Q: The target is a DUF6869 domain-containing protein from Xanthomonadaceae.

Target sequence: MDRWSSIGEWADAYIRVYDQDASLDETHPDYLAAYEFMVELVGPAAEECWDGILAVVERRPSEKVLGMLAAGPVEDLINHSGNEFIDRIEERSRRDPFFRQMLHGVWESGSREVWARVEAARGVNGNAA

Starting minibinder sequence: GLREKYEKIKETKDLEAAEELEKEILDYIEKNGLTEEIHDLYVRLRMVEIALAVEERERQKRQ

Structure prediction before any mutation:
Amino acid sequence: MDRWSSIGEWADAYIRVYDQDASLDETHPDYLAAYEFMVELVGPAAEECWDGILAVVERRPSEKVLGMLAAGPVEDLINHSGNEFIDRIEERSRRDPFFRQMLHGVWESGSREVWARVEAARGVNGNAA
Amino acid sequence: GLREKYEKIKETKDLEAAEELEKEILDYIEKNGLTEEIHDLYVRLRMVEIALAVEERERQKRQ
């Protein structure tokens, strides 16, 4: 099993591992797609994490995959690099309703200031009560 | 140790235990430094924790 030669192939593998409910199966050939997203959570790896998030969202995956992306890589990015990426999160949210929809799966994370901006970016009254 | 707790959590699927183990691992890293072994364990636990958290959230929405 080869590692992914492009971010697109990585995104495809990420989607497969979650679509197949294989994220807890360490023997699955695509398992490492999710693992490698999280290994690079500091400093220089944050830009790759961001690019990976965008690559997955561009593929318009299922709500299940979006939920996993939101709870994992997006939340981790916000926790570790929120100040650096919040402007980009806001800008992408304004441009892409699908990205904004994904943000509703993000659990409270990051600093109080960053989190308030994430909530504002994803929409007023995200809970349609 | 920490590895044994991780393996147990994979069996029990106990989200609260996973959240507690995450804190233990981060505390261990702060006190003892980052090694490849503990970082690998952290990442694997986080994958399990995230999967369990999403399942719990989806379960609550359906209830």

Every structure and effect described here is a computed prediction, not a measurement.

Do the binder mutations V48L and A53R together disrupt its association with the target?

A: Yes, association is predicted to be badly disrupted. Both sit in the binder's third helix, where V48 rests against target L24 and A53 has no lasting contact. The variant cannot be placed reliably on the target. Either larger side chain might crowd the interface, but their effects cannot be separated. The starting design stays.

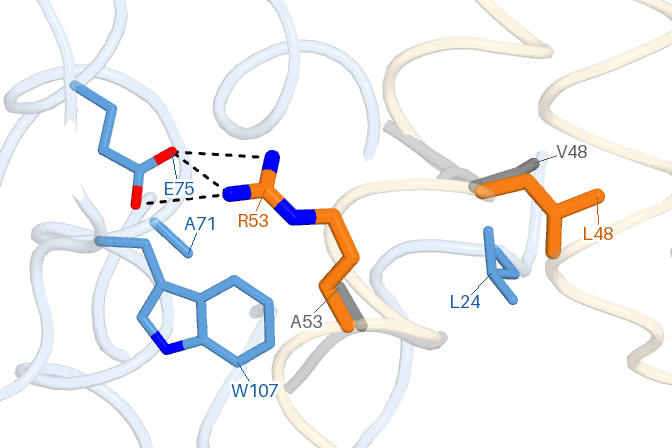
V48L and A53R with target L24, A71, E75 and W107, showing old side chains in gray, new ones in orange and target residues in blue. Throughout, dashed lines are the polar contacts of just the one model drawn; the text counts only contacts that most of the models share.

Q: Would swapping the starting design for the R46I variant improve our hit?

A: Yes, a large predicted improvement. R46, in the third helix, forms a salt bridge with target D76, whereas isoleucine only grazes target Y18, M38 and V42. The gain may come from how the rest of the binder settles: K13 now meets target L24, Y42 meets target V42, and the M47 backbone hydrogen-bonds to target Y18, although I50 leaves target A71. This becomes the best design so far.

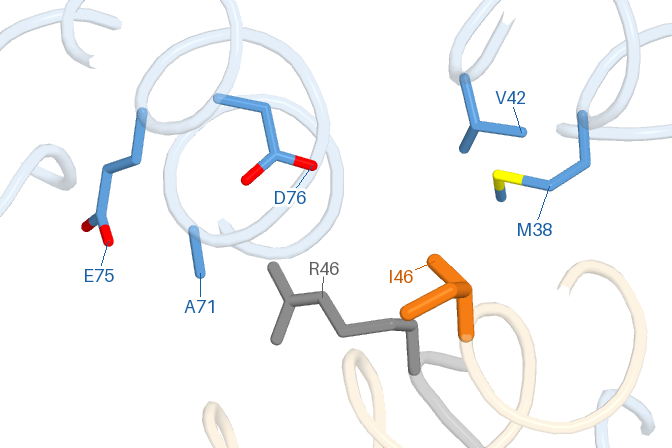
R46I with target M38, V42, A71, E75 and D76.

Q: Briefly: I46R with R57N, and binding?

A: The pair greatly impairs it in the prediction. The pose shifts, and the restored R46 only brushes target M38. Further along the helix, R57 lies against target A71 and W107, forms a salt bridge with E75 and hydrogen-bonds to the G105 backbone. The short, neutral asparagine keeps none of this. The contacts that arrived with R46I also vanish, so either mutation could contribute. I46 and R57 stay.

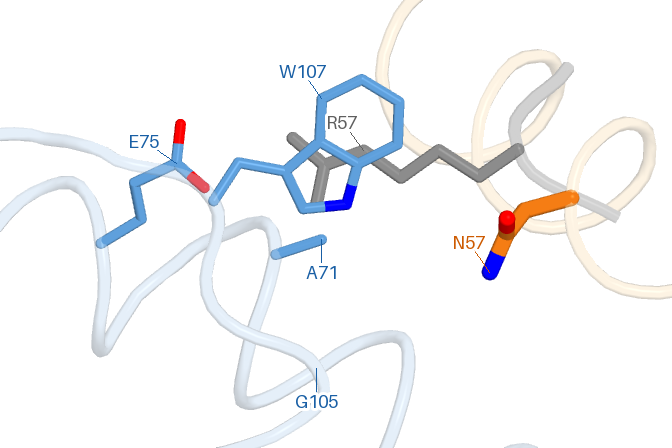
R57N with target A71, E75, G105 and W107.

Q: Hypothetically, would K10E with H39F make this binder worse at binding or better?

A: Much worse, by prediction, with no dependable bound structure. K10, in the first helix, touches target L24 and pairs with target E26, so glutamate would plausibly turn attraction into repulsion. H39, in the third helix, leans on target V39, where phenylalanine might fit poorly. Neither is tested alone, and neither is kept.

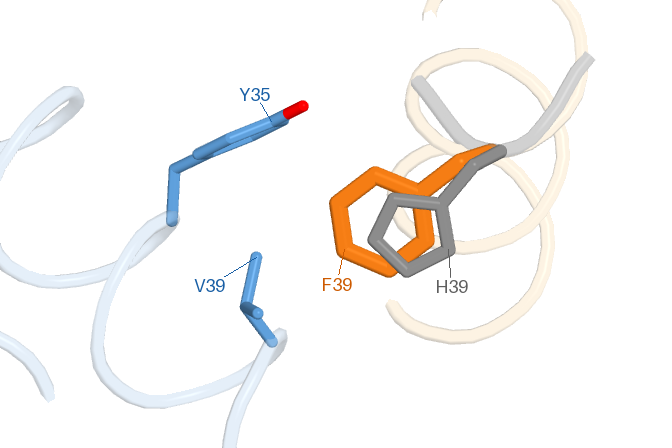
H39F with target Y35 and V39, the variant laid onto the earlier design's pose.

Q: Could V43E with R57H weaken the interaction?

A: Yes, it likely weakens it severely, and the modelled binding mode becomes uncertain. V43, in the third helix, nestles among target Y35, M38 and V39, a hydrophobic patch where burying a charge should be costly. Histidine at 57 has neither arginine's reach nor its dependable positive charge for target E75. Both are plausible causes, and both are dropped.

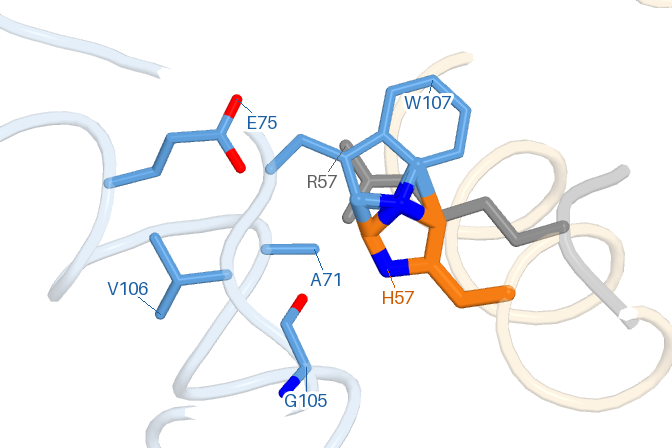
R57H with target A71, E75, G105, V106 and W107.

Q: Would K13L with R57Y help or hurt the interaction?

A: Hurt, and heavily, according to the prediction. K13, in a binder loop, touches target L24, but leucine does not hold that contact. Tyrosine at 57 still lies against target W107 while giving up A71, the E75 salt bridge and the G105 hydrogen bond. Binder M47 and I50 also lose contact with target Y18. A new salt bridge from binder K61 to target E63 does not appear to compensate, and the pair is set aside.

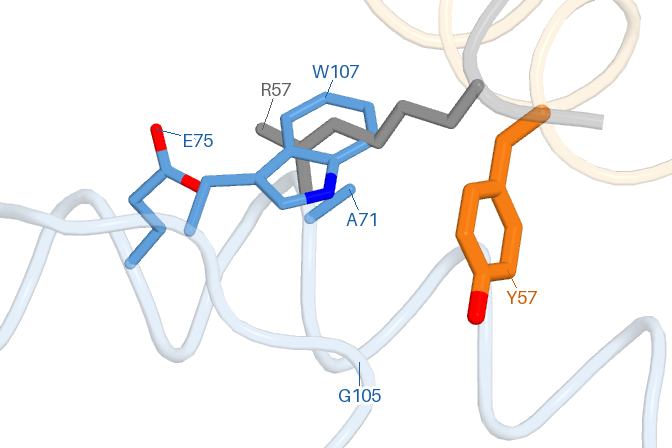
R57Y with target A71, E75, G105 and W107.

Q: Does D40K with R44W disrupt the association?

A: Yes, the prediction is severe disruption, with no trustworthy placement of the binder. These residues lie one turn apart in the third helix, both against target Y35. D40 hydrogen-bonds to that tyrosine, and R44 forms a salt bridge with target E26. Lysine cannot accept a hydrogen bond and tryptophan has no charge, so this polar arrangement probably breaks down. Neither mutation carries forward.

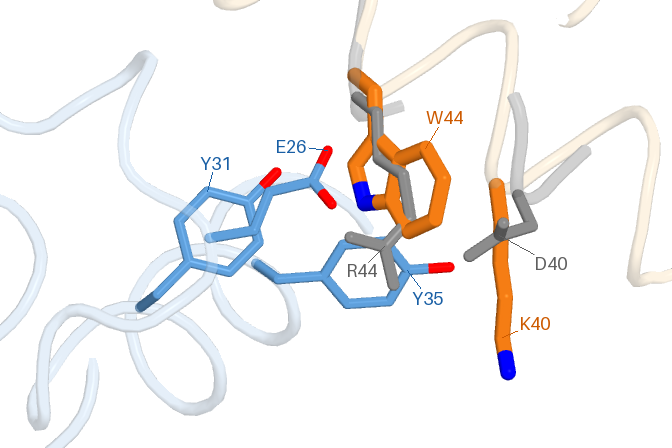
R44W and D40K with target E26, Y31 and Y35, the variant laid onto the earlier design's pose.

Q: Would swapping the best design so far for the V54A variant be an improvement?

A: No, a predicted setback. V54, in the third helix, sits against target M68, and alanine still touches it. The smaller side chain presumably covers less of the methionine's hydrophobic surface, so the same contact is worth less. Valine stays.

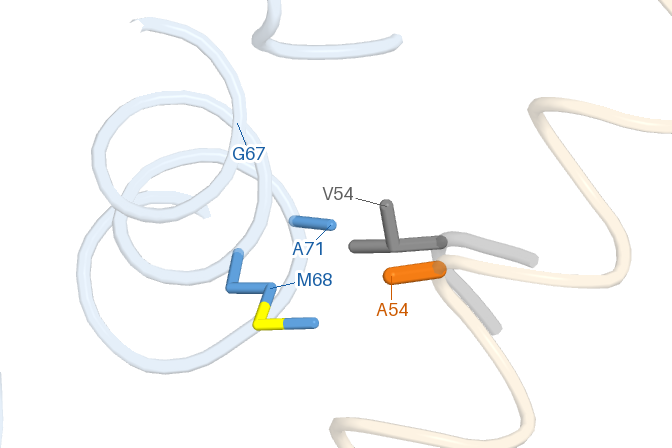
V54A with target G67, M68 and A71.

Q: Briefly: E58A and binding?

A: It sharply impairs predicted binding. E58, near the end of the third helix, has no persistent contact with the target, yet the alanine variant has no reliable bound pose. The contacts do not explain this. An effect on the binder's own helix or overall charge is possible, but only a guess. E58 stays.

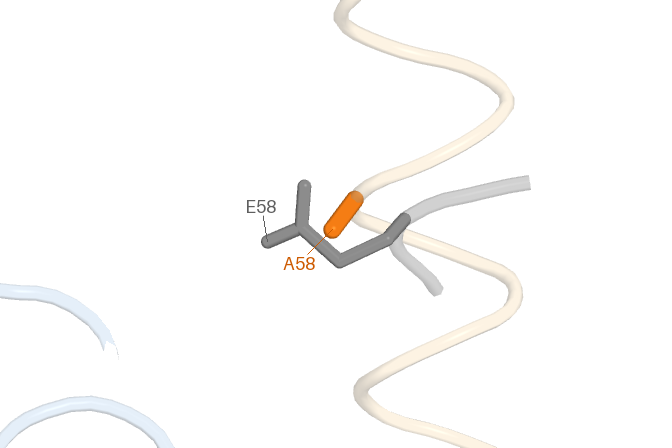
E58A, with no target residue close enough to be drawn.

Q: Hypothetically, would V43G make binding worse or better?

A: Far worse, as modelled. Valine fills the space between target Y35, M38 and V39, while glycine only skims Y35 and V39. Nearby, binder H39 loses target V39 and D40 no longer lies against Y35, though I50 and A51 pick up target A71 and L24. Removing the side chain probably leaves a hydrophobic gap, and glycine may also loosen the helix. V43 is retained.

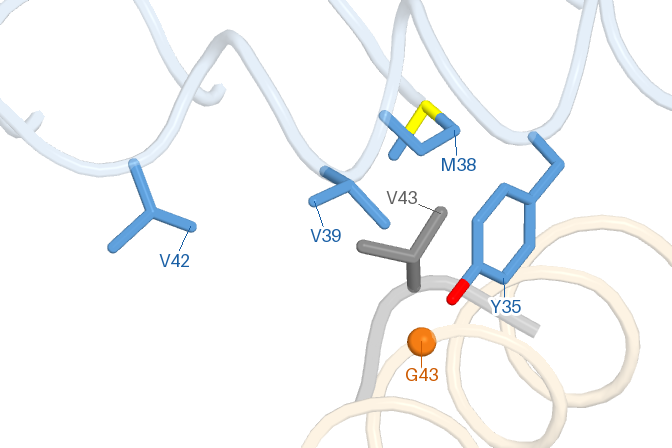
V43G with target Y35, M38, V39 and V42.

Q: Could R57N alone weaken the interaction?

A: Yes, it likely weakens it a great deal. Arginine's contacts with target A71, E75, G105 and W107 shrink to a faint touch on W107. This isolates position 57: the mutation is damaging even with I46 in place. The site seems to favor a long side chain that can lie along the tryptophan and still bring a positive charge to E75. Arginine stays.

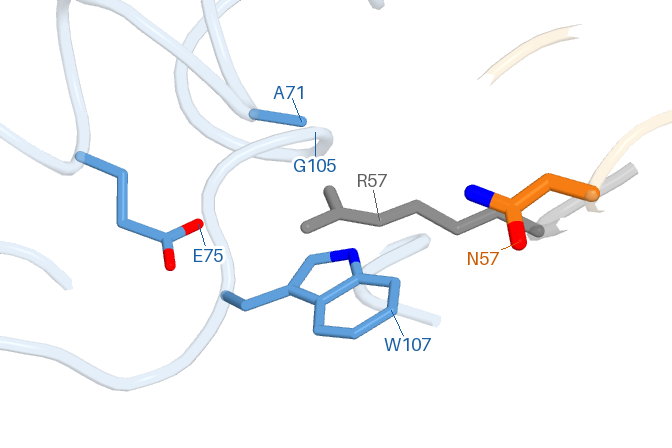
R57N with target A71, E75, G105 and W107.

Q: Would Y42V with A51Q help or hurt?

A: Hurt considerably, in a prediction that leaves the binder's position unresolved. Both lie in the third helix, with binder Y42 against target V42 and binder A51 against target M68. Valine may be too short to replace the ring, while glutamine may be too large and polar for alanine's place. The pair cannot show which matters more, and it is not kept.

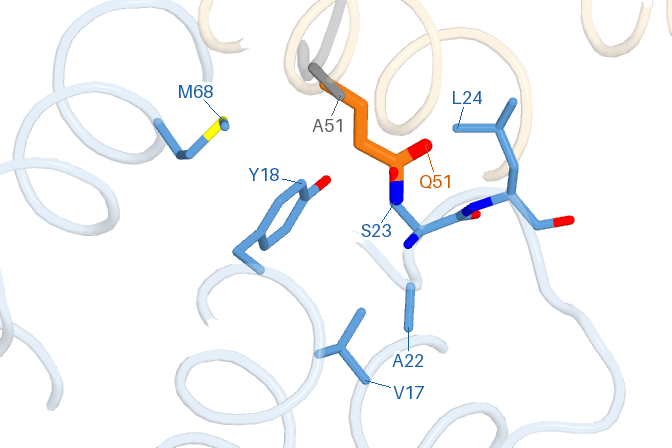
A51Q with target V17, Y18, A22, S23, L24 and M68, the variant laid onto the earlier design's pose.

Q: Does combining V43G and V54A disrupt the association?

A: Yes, association is predicted to be strongly disrupted, and no convincing complex emerges. Each mutation is already unfavorable alone. Together they strip hydrophobic bulk from two separate points along the third helix, one facing target Y35, M38 and V39 and the other facing M68, which probably leaves too little to seat it. Both valines stay.

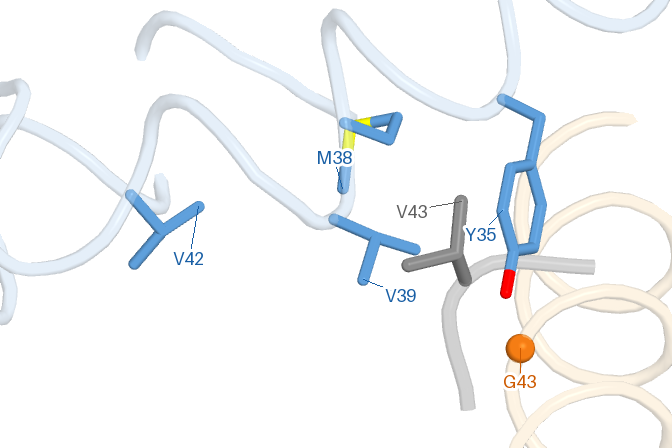
V43G with target Y35, M38, V39 and V42.

Q: Would swapping the best design so far for the variant with R44Y and I50L improve our hit?

A: No, a major predicted setback, without a credible docking arrangement. Tyrosine at 44 cannot reproduce arginine's salt bridge to target E26. I50, in the middle of the third helix, fits against target Y18, M38, M68 and G72, and leucine is just as hydrophobic but branches differently. Lost charge, altered shape or both could be responsible. The best design so far is unchanged.

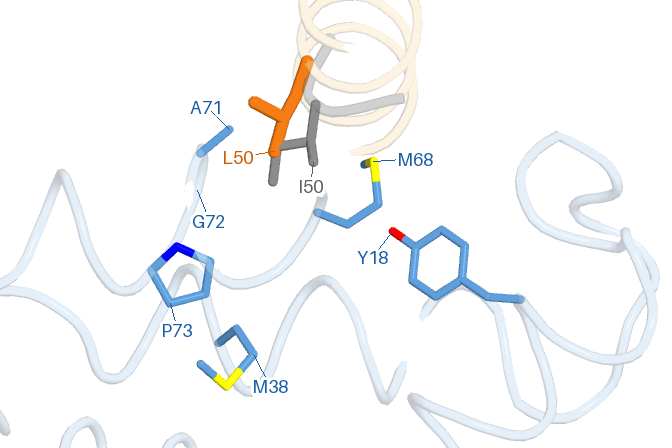
I50L with target Y18, M38, M68, A71, G72 and P73.

Q: Briefly: L26D with I46R, and binding?

A: The pair improves predicted binding. In place of isoleucine's light contacts, R46 lies against target V42 and regains the salt bridge with target D76, while I50 loses target Y18. Binder position 26, in the second helix, has no regular target contact as either leucine or aspartate.

Since I46R restores the starting residue, this design differs from the start only by L26D, so that mutation accounts for the gain over the start. It presumably acts indirectly, perhaps on how the binder's helices sit together. This is now the best design so far, with D26 and R46 carried forward.

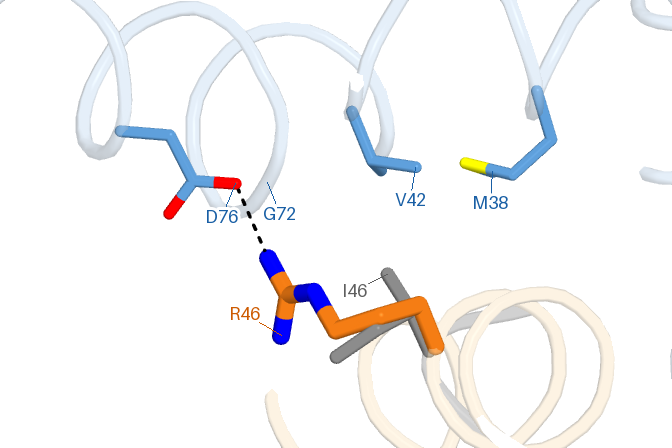
I46R with target M38, V42, G72 and D76.

Q: Hypothetically, would L34K make binding worse or better?

A: Substantially worse, by prediction. Position 34 is in the loop before the binder's third helix, and neither side chain settles against the target. Even so, binder K13 loses target L24, and Y42 and R46 stop resting on target V42. Gains elsewhere, including hydrogen bonds from R44 to target Y31 and from R57 to the G105 backbone, do not offset this. Leucine may help brace the binder's fold, and it stays.

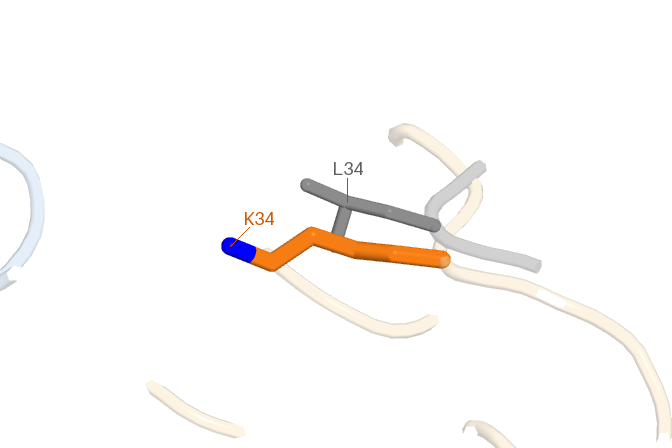
L34K, with no target residue close enough to be drawn.

Q: Could I50T with V54A weaken the interaction?

A: Yes, it likely weakens it drastically. I50 touches target M38, M68 and G72, but the smaller, polar threonine keeps only G72. A54 still reaches M68, and the M47 backbone loses a hydrogen bond to target S23. Thinning the hydrophobic cover around M68 is a plausible cause. V54A was unfavorable alone in an earlier design, so threonine's share is uncertain. Neither is adopted.

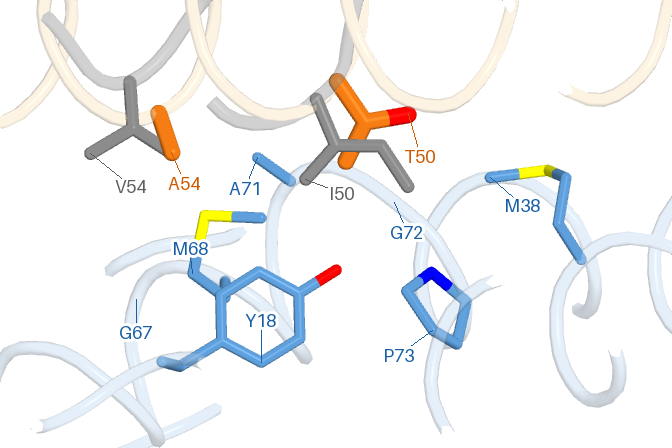
I50T and V54A with target Y18, M38, G67, M68, A71, G72 and P73.

Q: Would I50T with R57N help or hurt?

A: Hurt, by a wide predicted margin. Here T50 touches target Y18 and M68 but gives up M38 and G72. N57 loses arginine's hold on target A71, W107 and E75, and the M47 backbone again parts from target S23. R57N was very damaging alone in an earlier design and might explain the result by itself. Both mutations are dropped.

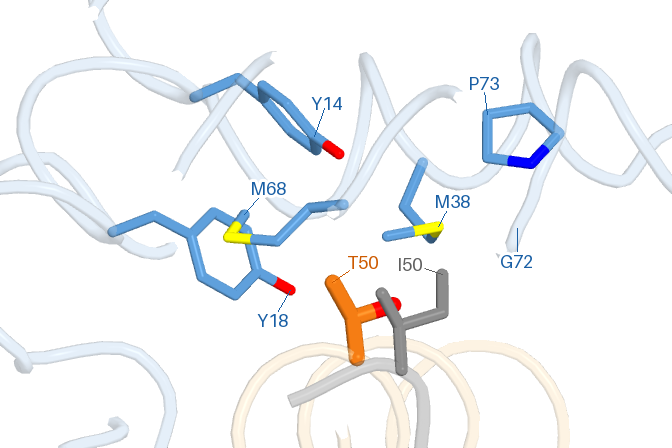
I50T with target Y14, Y18, M38, M68, G72 and P73.

Q: Which design is best overall?

A: The one from L26D with I46R, whose only net change is L26D. It has a confidently modelled interface and is predicted to bind far better than the start.

Final sequence: GLREKYEKIKETKDLEAAEELEKEIDDYIEKNGLTEEIHDLYVRLRMVEIALAVEERERQKRQ

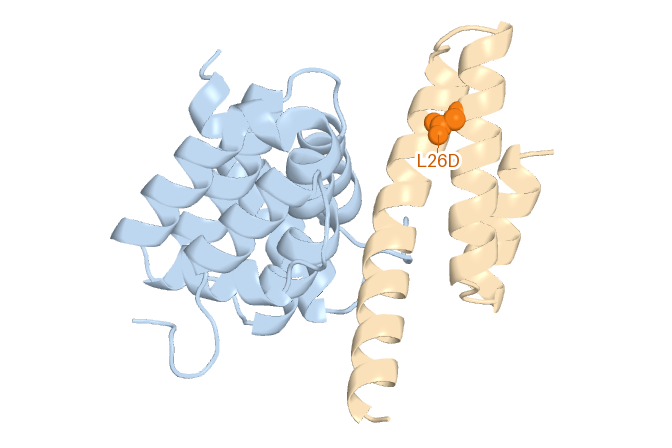
The whole final complex, with the target in pale blue, the binder in pale orange and the side chain that differs from the start as orange spheres.

Q: What does this target want from a binder?

A: The predictions favor a helix with a hydrophobic face, flanked by charged side chains. Binder V43 fills the patch at target Y35, M38 and V39, and V54 covers target M68. Shrinking either is unfavorable. Between them, M47 lies against target Y31, A34, Y35 and M38, and I50 against M38, M68 and G72, though neither is mutated alone.

At one end, a long, positive R57 suits target E75 and W107. At the other, binder K10 and R44 pair with target E26, and D40 hydrogen-bonds to target Y35, with support coming only from paired mutations. Position 46 is less fixed: isoleucine beats arginine alongside L26, yet the best design has arginine reaching target D76 alongside D26.

The predictions argue against shortening or neutralizing R57, thinning the hydrophobic face, and assuming that residues outside the interface are free to change. They favor aspartate at binder position 26, leucine at 34 and glutamate at 58, although none makes lasting contact with the target.